The starting design was a 120-residue nanobody (VHH) modelled against a mostly helical surface of the bacterial Clp protease adapter protein ClpS.

Target sequence: MGQSATEVALPEVDKDAETKSREELDPGYLVVCWNDPVNLMSYVTLVFQKVFGWPRQKAERHMLEVHEKGKSVLVRETLERAEFYVHQLQHYRLQATLERAED

Starting design: QVQLQESGGGLVQPGGSLRLSCAASGSISSFNIVGWYRQAPGKQREQVATIISGRPPYYADSVKGRFTISRDNAKNTVYLQMNSLKPEDTAVYYCNAFRPSSGGLFDDSWGQGTQVTVSS

Predicted starting complex, target first:
């Protein structure tokens, strides 16, 4: 009985399981905030700071993108984390969506 | 609007521990974001630790593994356990609670701050 049979079985099982787990854990989802003229620019900036822990300058840059370009991609995350951020932004009455990134 | 009051600051030697408390004048259970911030002299206020309801707490890289944030909604209190303190942790520490308010407004409540000094 050779040792080659033992070695072959272990690597193949690990590869399949890792591939599925990596796809679910890959940060391939975008959190997007859309322009909404009802919300003040200063409010949008504050919410970005609180939800993402951003310094004011970064939050203002994204707010200006929303205001001037109609939307801003805020972060790229795993599915679970992106869903969480979308829910938080919607809780604060911002127009946010989840999108799969196209690489 | 909720009034927040910090306590538990003081002078401690490097490697020591302190537990900060933030007592709220009313219910904090509706504040989905609570946290601790700090400001050292001549520096901008920075986030230290934050709880957003529904996920594990966030920690700044400089304090991860040494600080633990928690909240006790029954006591209307937010805590910061600070272990393995370093001189770089010297700052005024501020408690913050944030939520949307009725009528389309928001509530961004801050405490007055408590001094933490880490010195030999």
């Amino acid at each position: 009985m050779g040792q080659s049979a033992t070695e072959v079985a272990l690597p193949e099982v690990d590869k399949d399981a890792e591939t599925k787990s990596r796809e679910e854990l890959d940060p391939g989802y975008l959190v997007v905030c859309w322009n909404d003229p009802v919300n003040l620019m200063s409010y949008v900036t504050l919410v970005f700071q609180k939800v993402f822990g951003w310094p004011r300058q970064k939050a203002e840059r994204h707010m200006l993108e929303v205001h001037e370009k109609g939307k801003s991609v805020l972060v790229r995350e795993t599915l679970e984390r992106a869903e969480f951020y979308v829910h938080q932004l919607q809780h604060y009455r911002l127009q946010a969506t989840l999108e799969r990134a196209e690489d | 609007q909720v009034q927040l009051q910090e306590s538990g600051g003081g002078l401690v030697q490097p490697g020591g521990s302190l537990r900060l408390s933030c007592a709220a004048s009313g219910s904090i259970s509706s504040f989905n974001i609570v946290g601790w911030y700090r400001q050292a002299p001549g520096k901008q206020r920075e986030q230290v630790a934050t709880i957003i309801s529904g996920r594990p707490p966030y920690y700044a890289d400089s304090v991860k593994g040494r600080f633990t944030i928690s909240r006790d909604n029954a006591k209307n209190t937010v805590y910061l356990q600070m272990n393995s303190l370093k001189p770089e942790d010297t700052a005024v520490y501020y408690c913050n609670a944030f939520r949307p308010s009725s009528g389309g407004l928001f509530d961004d409540s801050w405490g007055q701050g408590t001094q933490v000094t880490v010195s030999s």

Numbering runs sequentially along each chain, without an antibody scheme. All structures were computed rather than measured, so every effect on binding should be read as a prediction.

In CDR1, the binder's Asn32 and Ile33 lay against target Tyr92, while CDR2 faced target Val51, Arg81, Phe84 and Gln88. CDR3 covered target Tyr43, Leu46, His91 and Tyr92, touched Arg93, and held Lys50 through a hydrogen bond and a salt bridge.

## Candidate 1: I52N

The binder's Ile52, in CDR2, packed against target Val51, Phe84 and Gln88. With I52N the modelled interface improved, and the mutation was carried forward. Asn52 still touched Phe84 and hydrogen-bonded to Gln88 and the Val51 backbone, suggesting that a small amide satisfied polar groups that isoleucine could only cover. The binder's Ile33 gained contact with Val51, while its Asn32 lost a bond to Gln88.

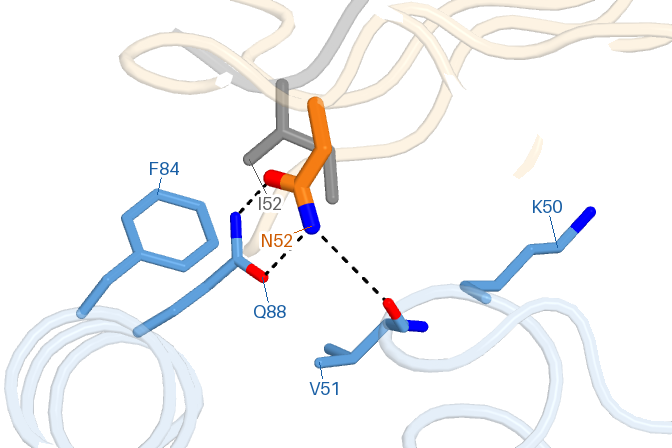
I52N is shown with the old side chain in gray, the new one in orange, and target Lys50, Val51, Phe84 and Gln88 in blue. The close-ups each come from a single predicted structure, whose polar contacts are dashed; the text goes by what most predictions agree on, which may be fewer bonds.

## Candidate 2: Y58N

Y58N shortened a CDR2 tyrosine that had no steady contact with the target. Computed binding fell sharply, and the complex could not be modelled reliably. The contacts did not explain this loss.

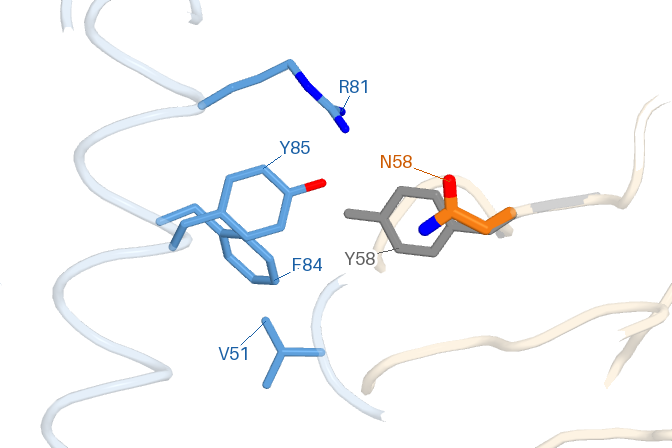
Y58N is overlaid on the earlier pose near target Val51, Arg81, Phe84 and Tyr85.

## Candidate 3: N96D

Asn96, in CDR3, hydrogen-bonded to target Lys50. N96D was predicted to be severely damaging and left the binder's placement uncertain. Although an acid might seem to suit lysine, the binder's Asp108 already paired with Lys50, and a second negative charge nearby may have been unfavorable.

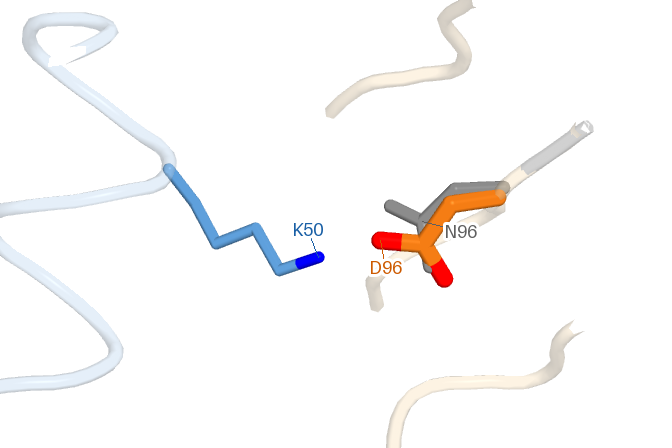
N96D is overlaid on the earlier pose beside target Lys50.

## Candidate 4: F98Y

F98Y added a hydroxyl to the CDR3 ring that rested against target Leu46, Lys50 and Tyr92. The modelled interface deteriorated greatly, with no dependable binding geometry. This largely nonpolar site may have offered the hydroxyl neither room nor a partner.

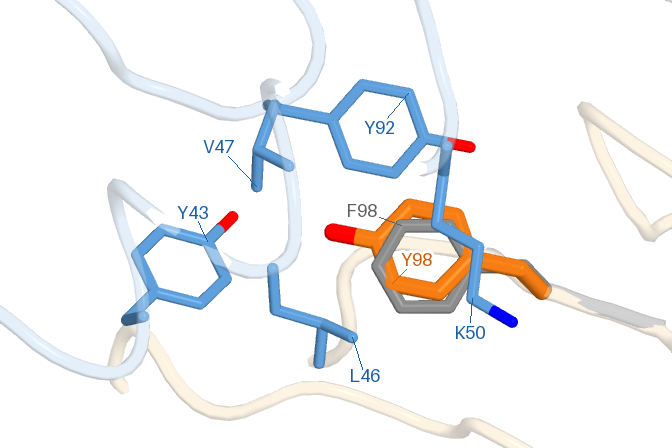
F98Y is overlaid on the earlier pose among target Tyr43, Leu46, Val47, Lys50 and Tyr92.

## Candidate 5: F98V

F98V replaced the same ring, between target Leu46, Lys50 and Tyr92, with a small branched side chain. The candidate was expected to be a weaker binder, and its position was unresolved. Valine probably underfilled a space closely matched to phenylalanine.

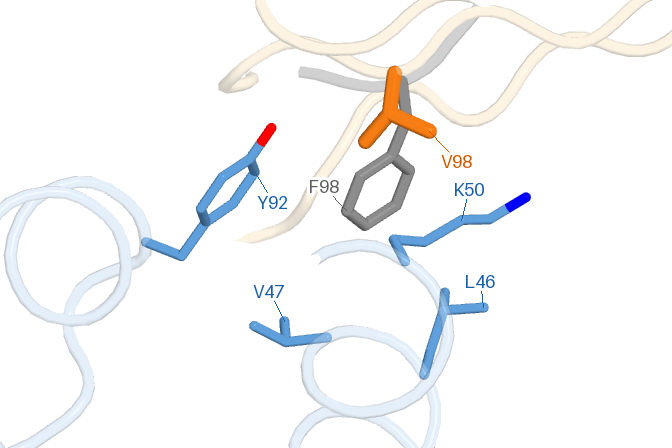
F98V is overlaid on the earlier pose among target Leu46, Val47, Lys50 and Tyr92.

## Candidate 6: L105I

Leu105, in CDR3, only grazed target Arg93. After L105I, computed binding dropped steeply and no convincing pose emerged. So faint a contact could not account for this, though branching nearer the backbone may have disturbed the loop.

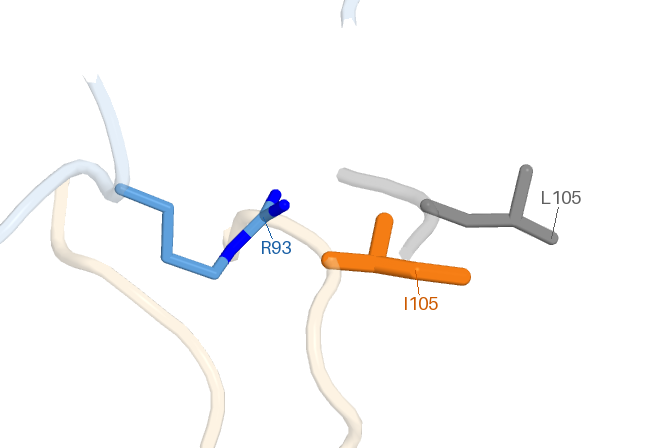
L105I is shown beside target Arg93.

## Candidate 7: R55I

The binder's Arg55, in CDR2, touched target Phe84 and Arg81, placing two positive charges close together. R55I was predicted to be advantageous and joined I52N in the best design so far. Ile55 packed against Arg81, Phe84 and Tyr85, probably relieving repulsion while covering more of the aromatic patch.

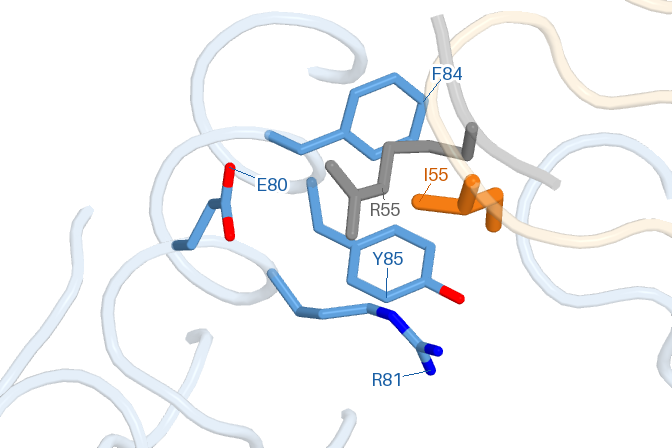
R55I is shown with target Glu80, Arg81, Phe84 and Tyr85.

## Candidate 8: N52Q

N52Q lengthened the binder amide that touched target Phe84 and bonded to Gln88 and the Val51 backbone. Computed binding went down. Gln52 kept all these interactions, and the binder's Asn32 and Phe98 even gained hydrogen bonds, so the contacts did not explain the decline. The longer side chain may have fitted with more strain.

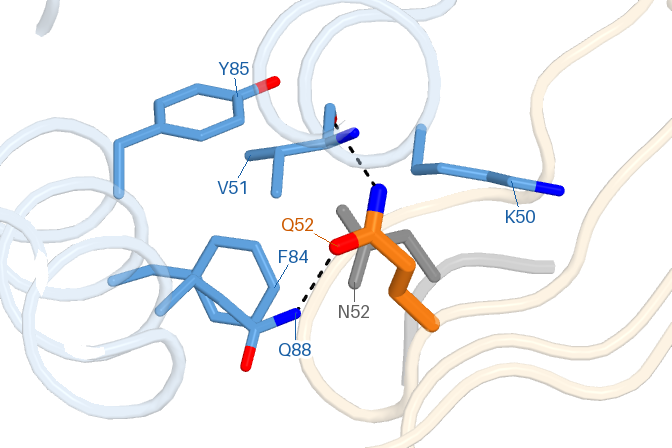
N52Q is shown with target Lys50, Val51, Phe84, Tyr85 and Gln88.

## Candidate 9: P56L

Pro56, in CDR2, lay against target Arg81. With P56L the modelled interface deteriorated markedly. Leu56 touched Arg81 and Phe84, and the binder's Ser53 bonded to Gln88, but Ile55 lost Arg81 and Tyr85, and Gly104 lost its backbone bond to Arg93. Proline's rigidity may have kept the neighboring isoleucine in place.

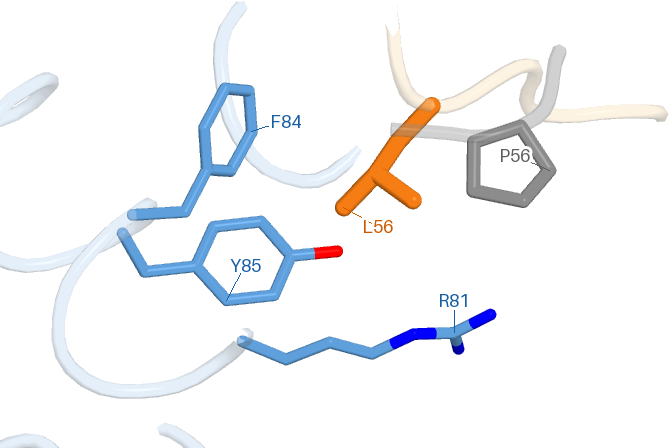
P56L is shown with target Arg81, Phe84 and Tyr85.

## Candidate 10: L105V

L105V trimmed the CDR3 leucine that brushed target Arg93. A weaker binder was predicted. Val105 made no steady contact, and the adjacent Gly104 lost its backbone bond to Arg93. Valine, like isoleucine, branches beside the backbone, which may have suited this loop poorly.

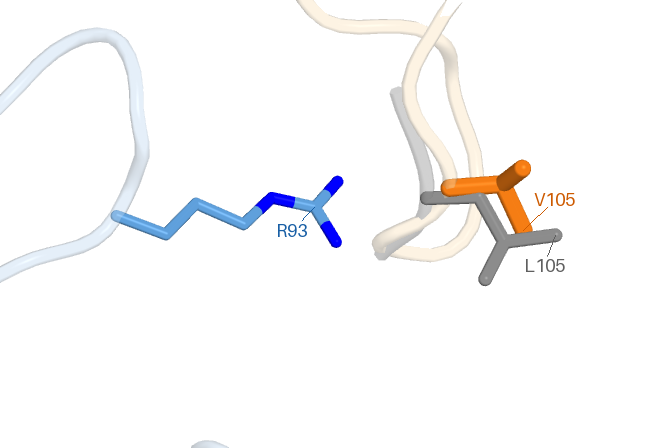
L105V is shown beside target Arg93.

## Candidate 11: P100L

Pro100, in CDR3, packed against target His91 and Tyr92. P100L was predicted to be highly damaging. Leu100 retained only Tyr92, and the hydrogen bonds from the binder's Asn32 to Tyr92 and Gly104 to Arg93 disappeared. Proline probably supplied both a compact contact and a loop shape that supported nearby bonds.

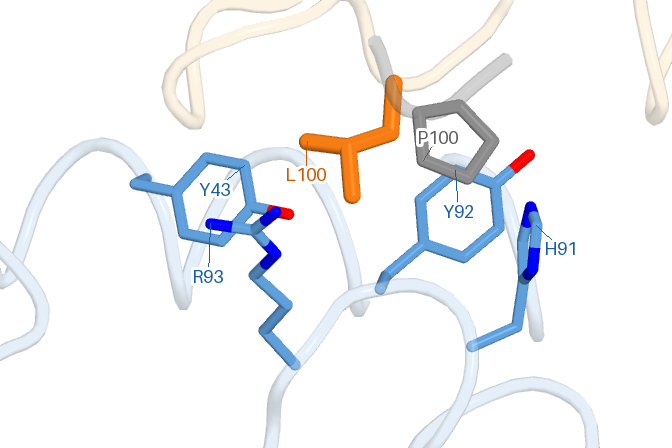
P100L is shown with target Tyr43, His91, Tyr92 and Arg93.

## Candidate 12: D108Q

D108Q neutralized the CDR3 aspartate that formed a salt bridge with target Lys50. Computed binding went down substantially, and the binder could not be placed with confidence. The charge pair was likely an anchor that a neutral amide could not replace.

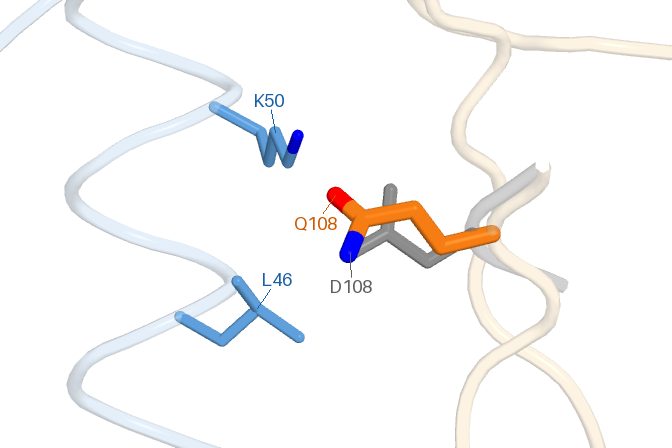
D108Q is overlaid on the earlier pose near target Leu46 and Lys50.

## Candidate 13: G54F

Gly54, in CDR2, made only glancing contact with target Phe84. G54F was expected to give a much weaker binder and yielded no trustworthy pose. The turn may have needed glycine's backbone freedom or lacked space for a ring.

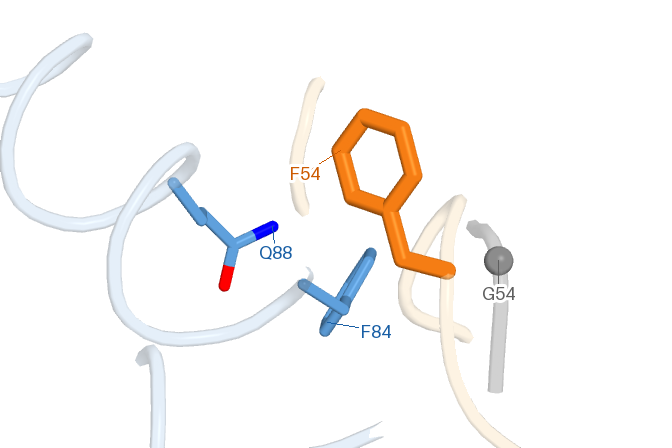
G54F is overlaid on the earlier pose near target Phe84 and Gln88.

## Candidate 14: N52E

N52E introduced an acid where the binder's asparagine met target Phe84, Gln88 and the Val51 backbone. The modelled interface deteriorated severely, leaving the arrangement in doubt. Glutamate shares glutamine's extra length and also lacks a side-chain hydrogen-bond donor, which the Val51 backbone probably required.

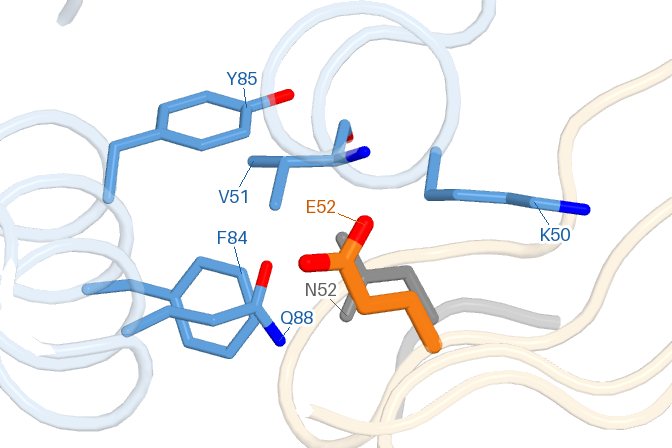
N52E is overlaid on the earlier pose among target Lys50, Val51, Phe84, Tyr85 and Gln88.

## Candidate 15: N96W

N96W put a large aromatic ring in place of the binder asparagine bonded to target Lys50. Computed binding declined sharply, with no reliable model of the complex. Together with N96D, this suggested a preference for a small, neutral, polar residue.

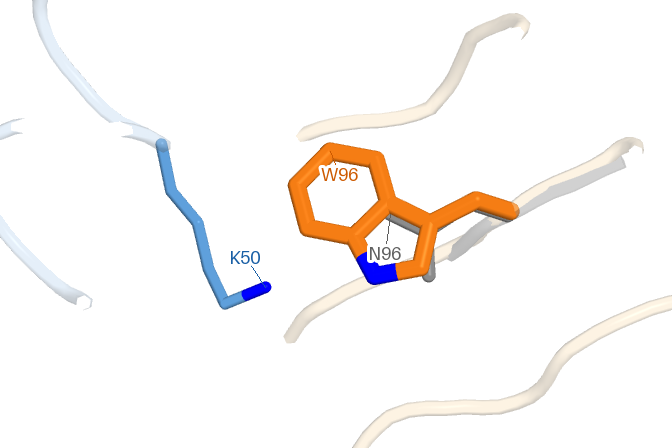
N96W is shown beside target Lys50.

## Candidate 16: R99I

Arg99, in CDR3, lightly touched target Tyr92. R99I was predicted to be damaging. Ile99 had no steady contact and the binder shifted, its Phe31 and Asn32 gaining contacts with target Gln88 or His91. Meanwhile, binder Asn32 lost its bond to Tyr92, Asn52 lost its bond to Val51, and Gln47 left target Gly53. Arginine may have supported the original orientation indirectly.

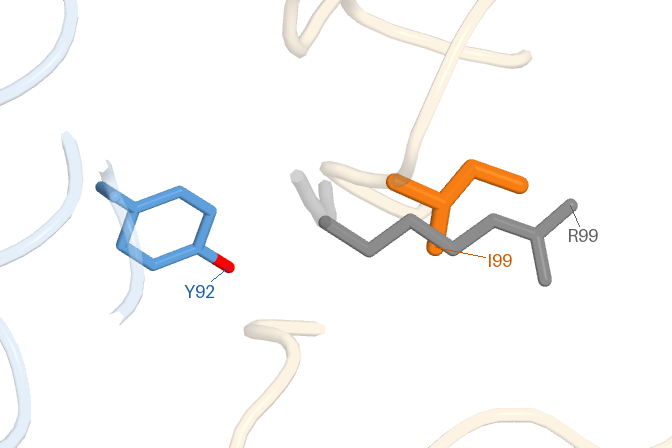
R99I is shown beside target Tyr92.

## Candidate 17: Y58R

In the best design so far, the binder's Tyr58 just brushed target Gly53. With Y58R computed binding went up, and the mutation was retained. Arg58 hydrogen-bonded to target Tyr85 and the backbones of Val51 and Phe52, and packed against Phe52. Elsewhere, binder Leu105 gained a backbone bond to Arg93. Arginine's length and multiple donors probably reached a helix end that neither tyrosine nor asparagine could engage well.

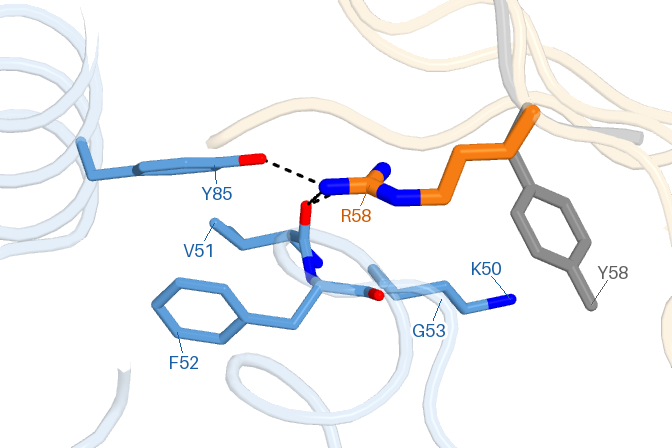
Y58R is shown with target Lys50, Val51, Phe52, Gly53 and Tyr85.

## Candidate 18: G104L

Gly104, in CDR3, bonded through its backbone to target Arg93. G104L was predicted to be tolerated, with essentially no change, and was not adopted. Leu104 only skimmed Arg93, suggesting that the glycine's bond was dispensable in this design.

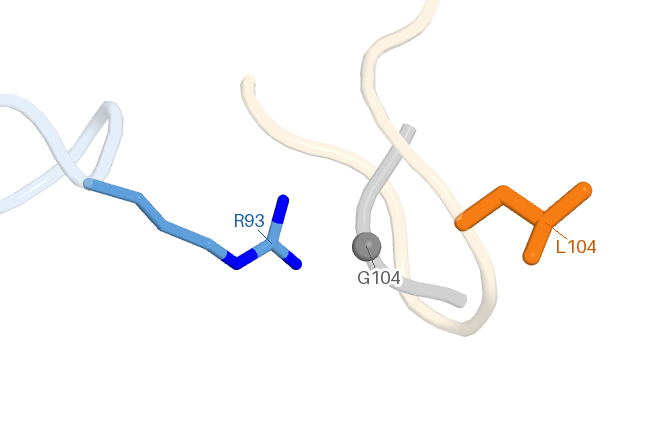
G104L is shown beside target Arg93.

## Candidate 19: G54F

G54F was tested with Arg58 now present, again replacing the binder glycine that grazed target Phe84. The modelled interface deteriorated greatly, and no credible pose was found. The added bonds from Arg58 apparently could not offset the bulk or lost flexibility in this turn.

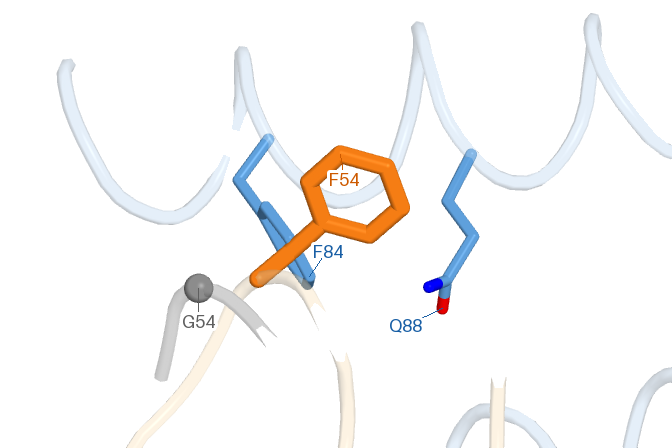
G54F is overlaid on the earlier pose beside target Phe84 and Gln88.

## Final design

The best design overall was candidate 17, carrying I52N/R55I/Y58R, all in CDR2. Its interface was modelled with confidence, and it was expected to be a much stronger binder than the starting design.

Final sequence: QVQLQESGGGLVQPGGSLRLSCAASGSISSFNIVGWYRQAPGKQREQVATINSGIPPRYADSVKGRFTISRDNAKNTVYLQMNSLKPEDTAVYYCNAFRPSSGGLFDDSWGQGTQVTVSS

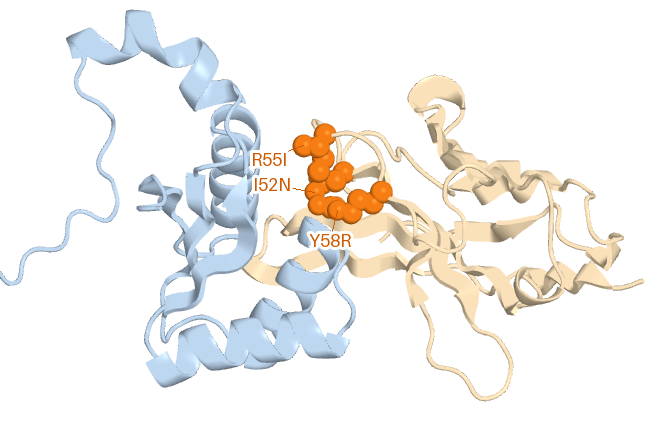
The final complex is shown with the target in pale blue, the binder in pale orange and the I52N/R55I/Y58R side chains as orange spheres.

## What the predictions favored

In CDR2, the predictions favored hydrogen-bond donors of the right length for the target backbone at Val51 and Phe52: a short asparagine at binder position 52 and a long arginine at 58. Against target Arg81, Phe84 and Tyr85, they preferred a nonpolar isoleucine at binder position 55 to a positive charge.

In CDR3, they favored neutral Asn96 and acidic Asp108 around target Lys50, phenylalanine at 98 between target Leu46 and Tyr92, and proline at 100 against target His91 and Tyr92. The binder's Asn32, Ile33 and Phe106 also contributed contacts but were never varied.

Changes to avoid included extra length or negative charge at binder position 52, a short amide at 58, an acid or large ring at 96, a hydroxyl or smaller side chain at 98, and loss of charge at 108. The predictions also favored keeping the binder's Gly54, Pro56, Arg99 and Leu105, which touched the target sparingly but probably shaped the loops that carried the interface.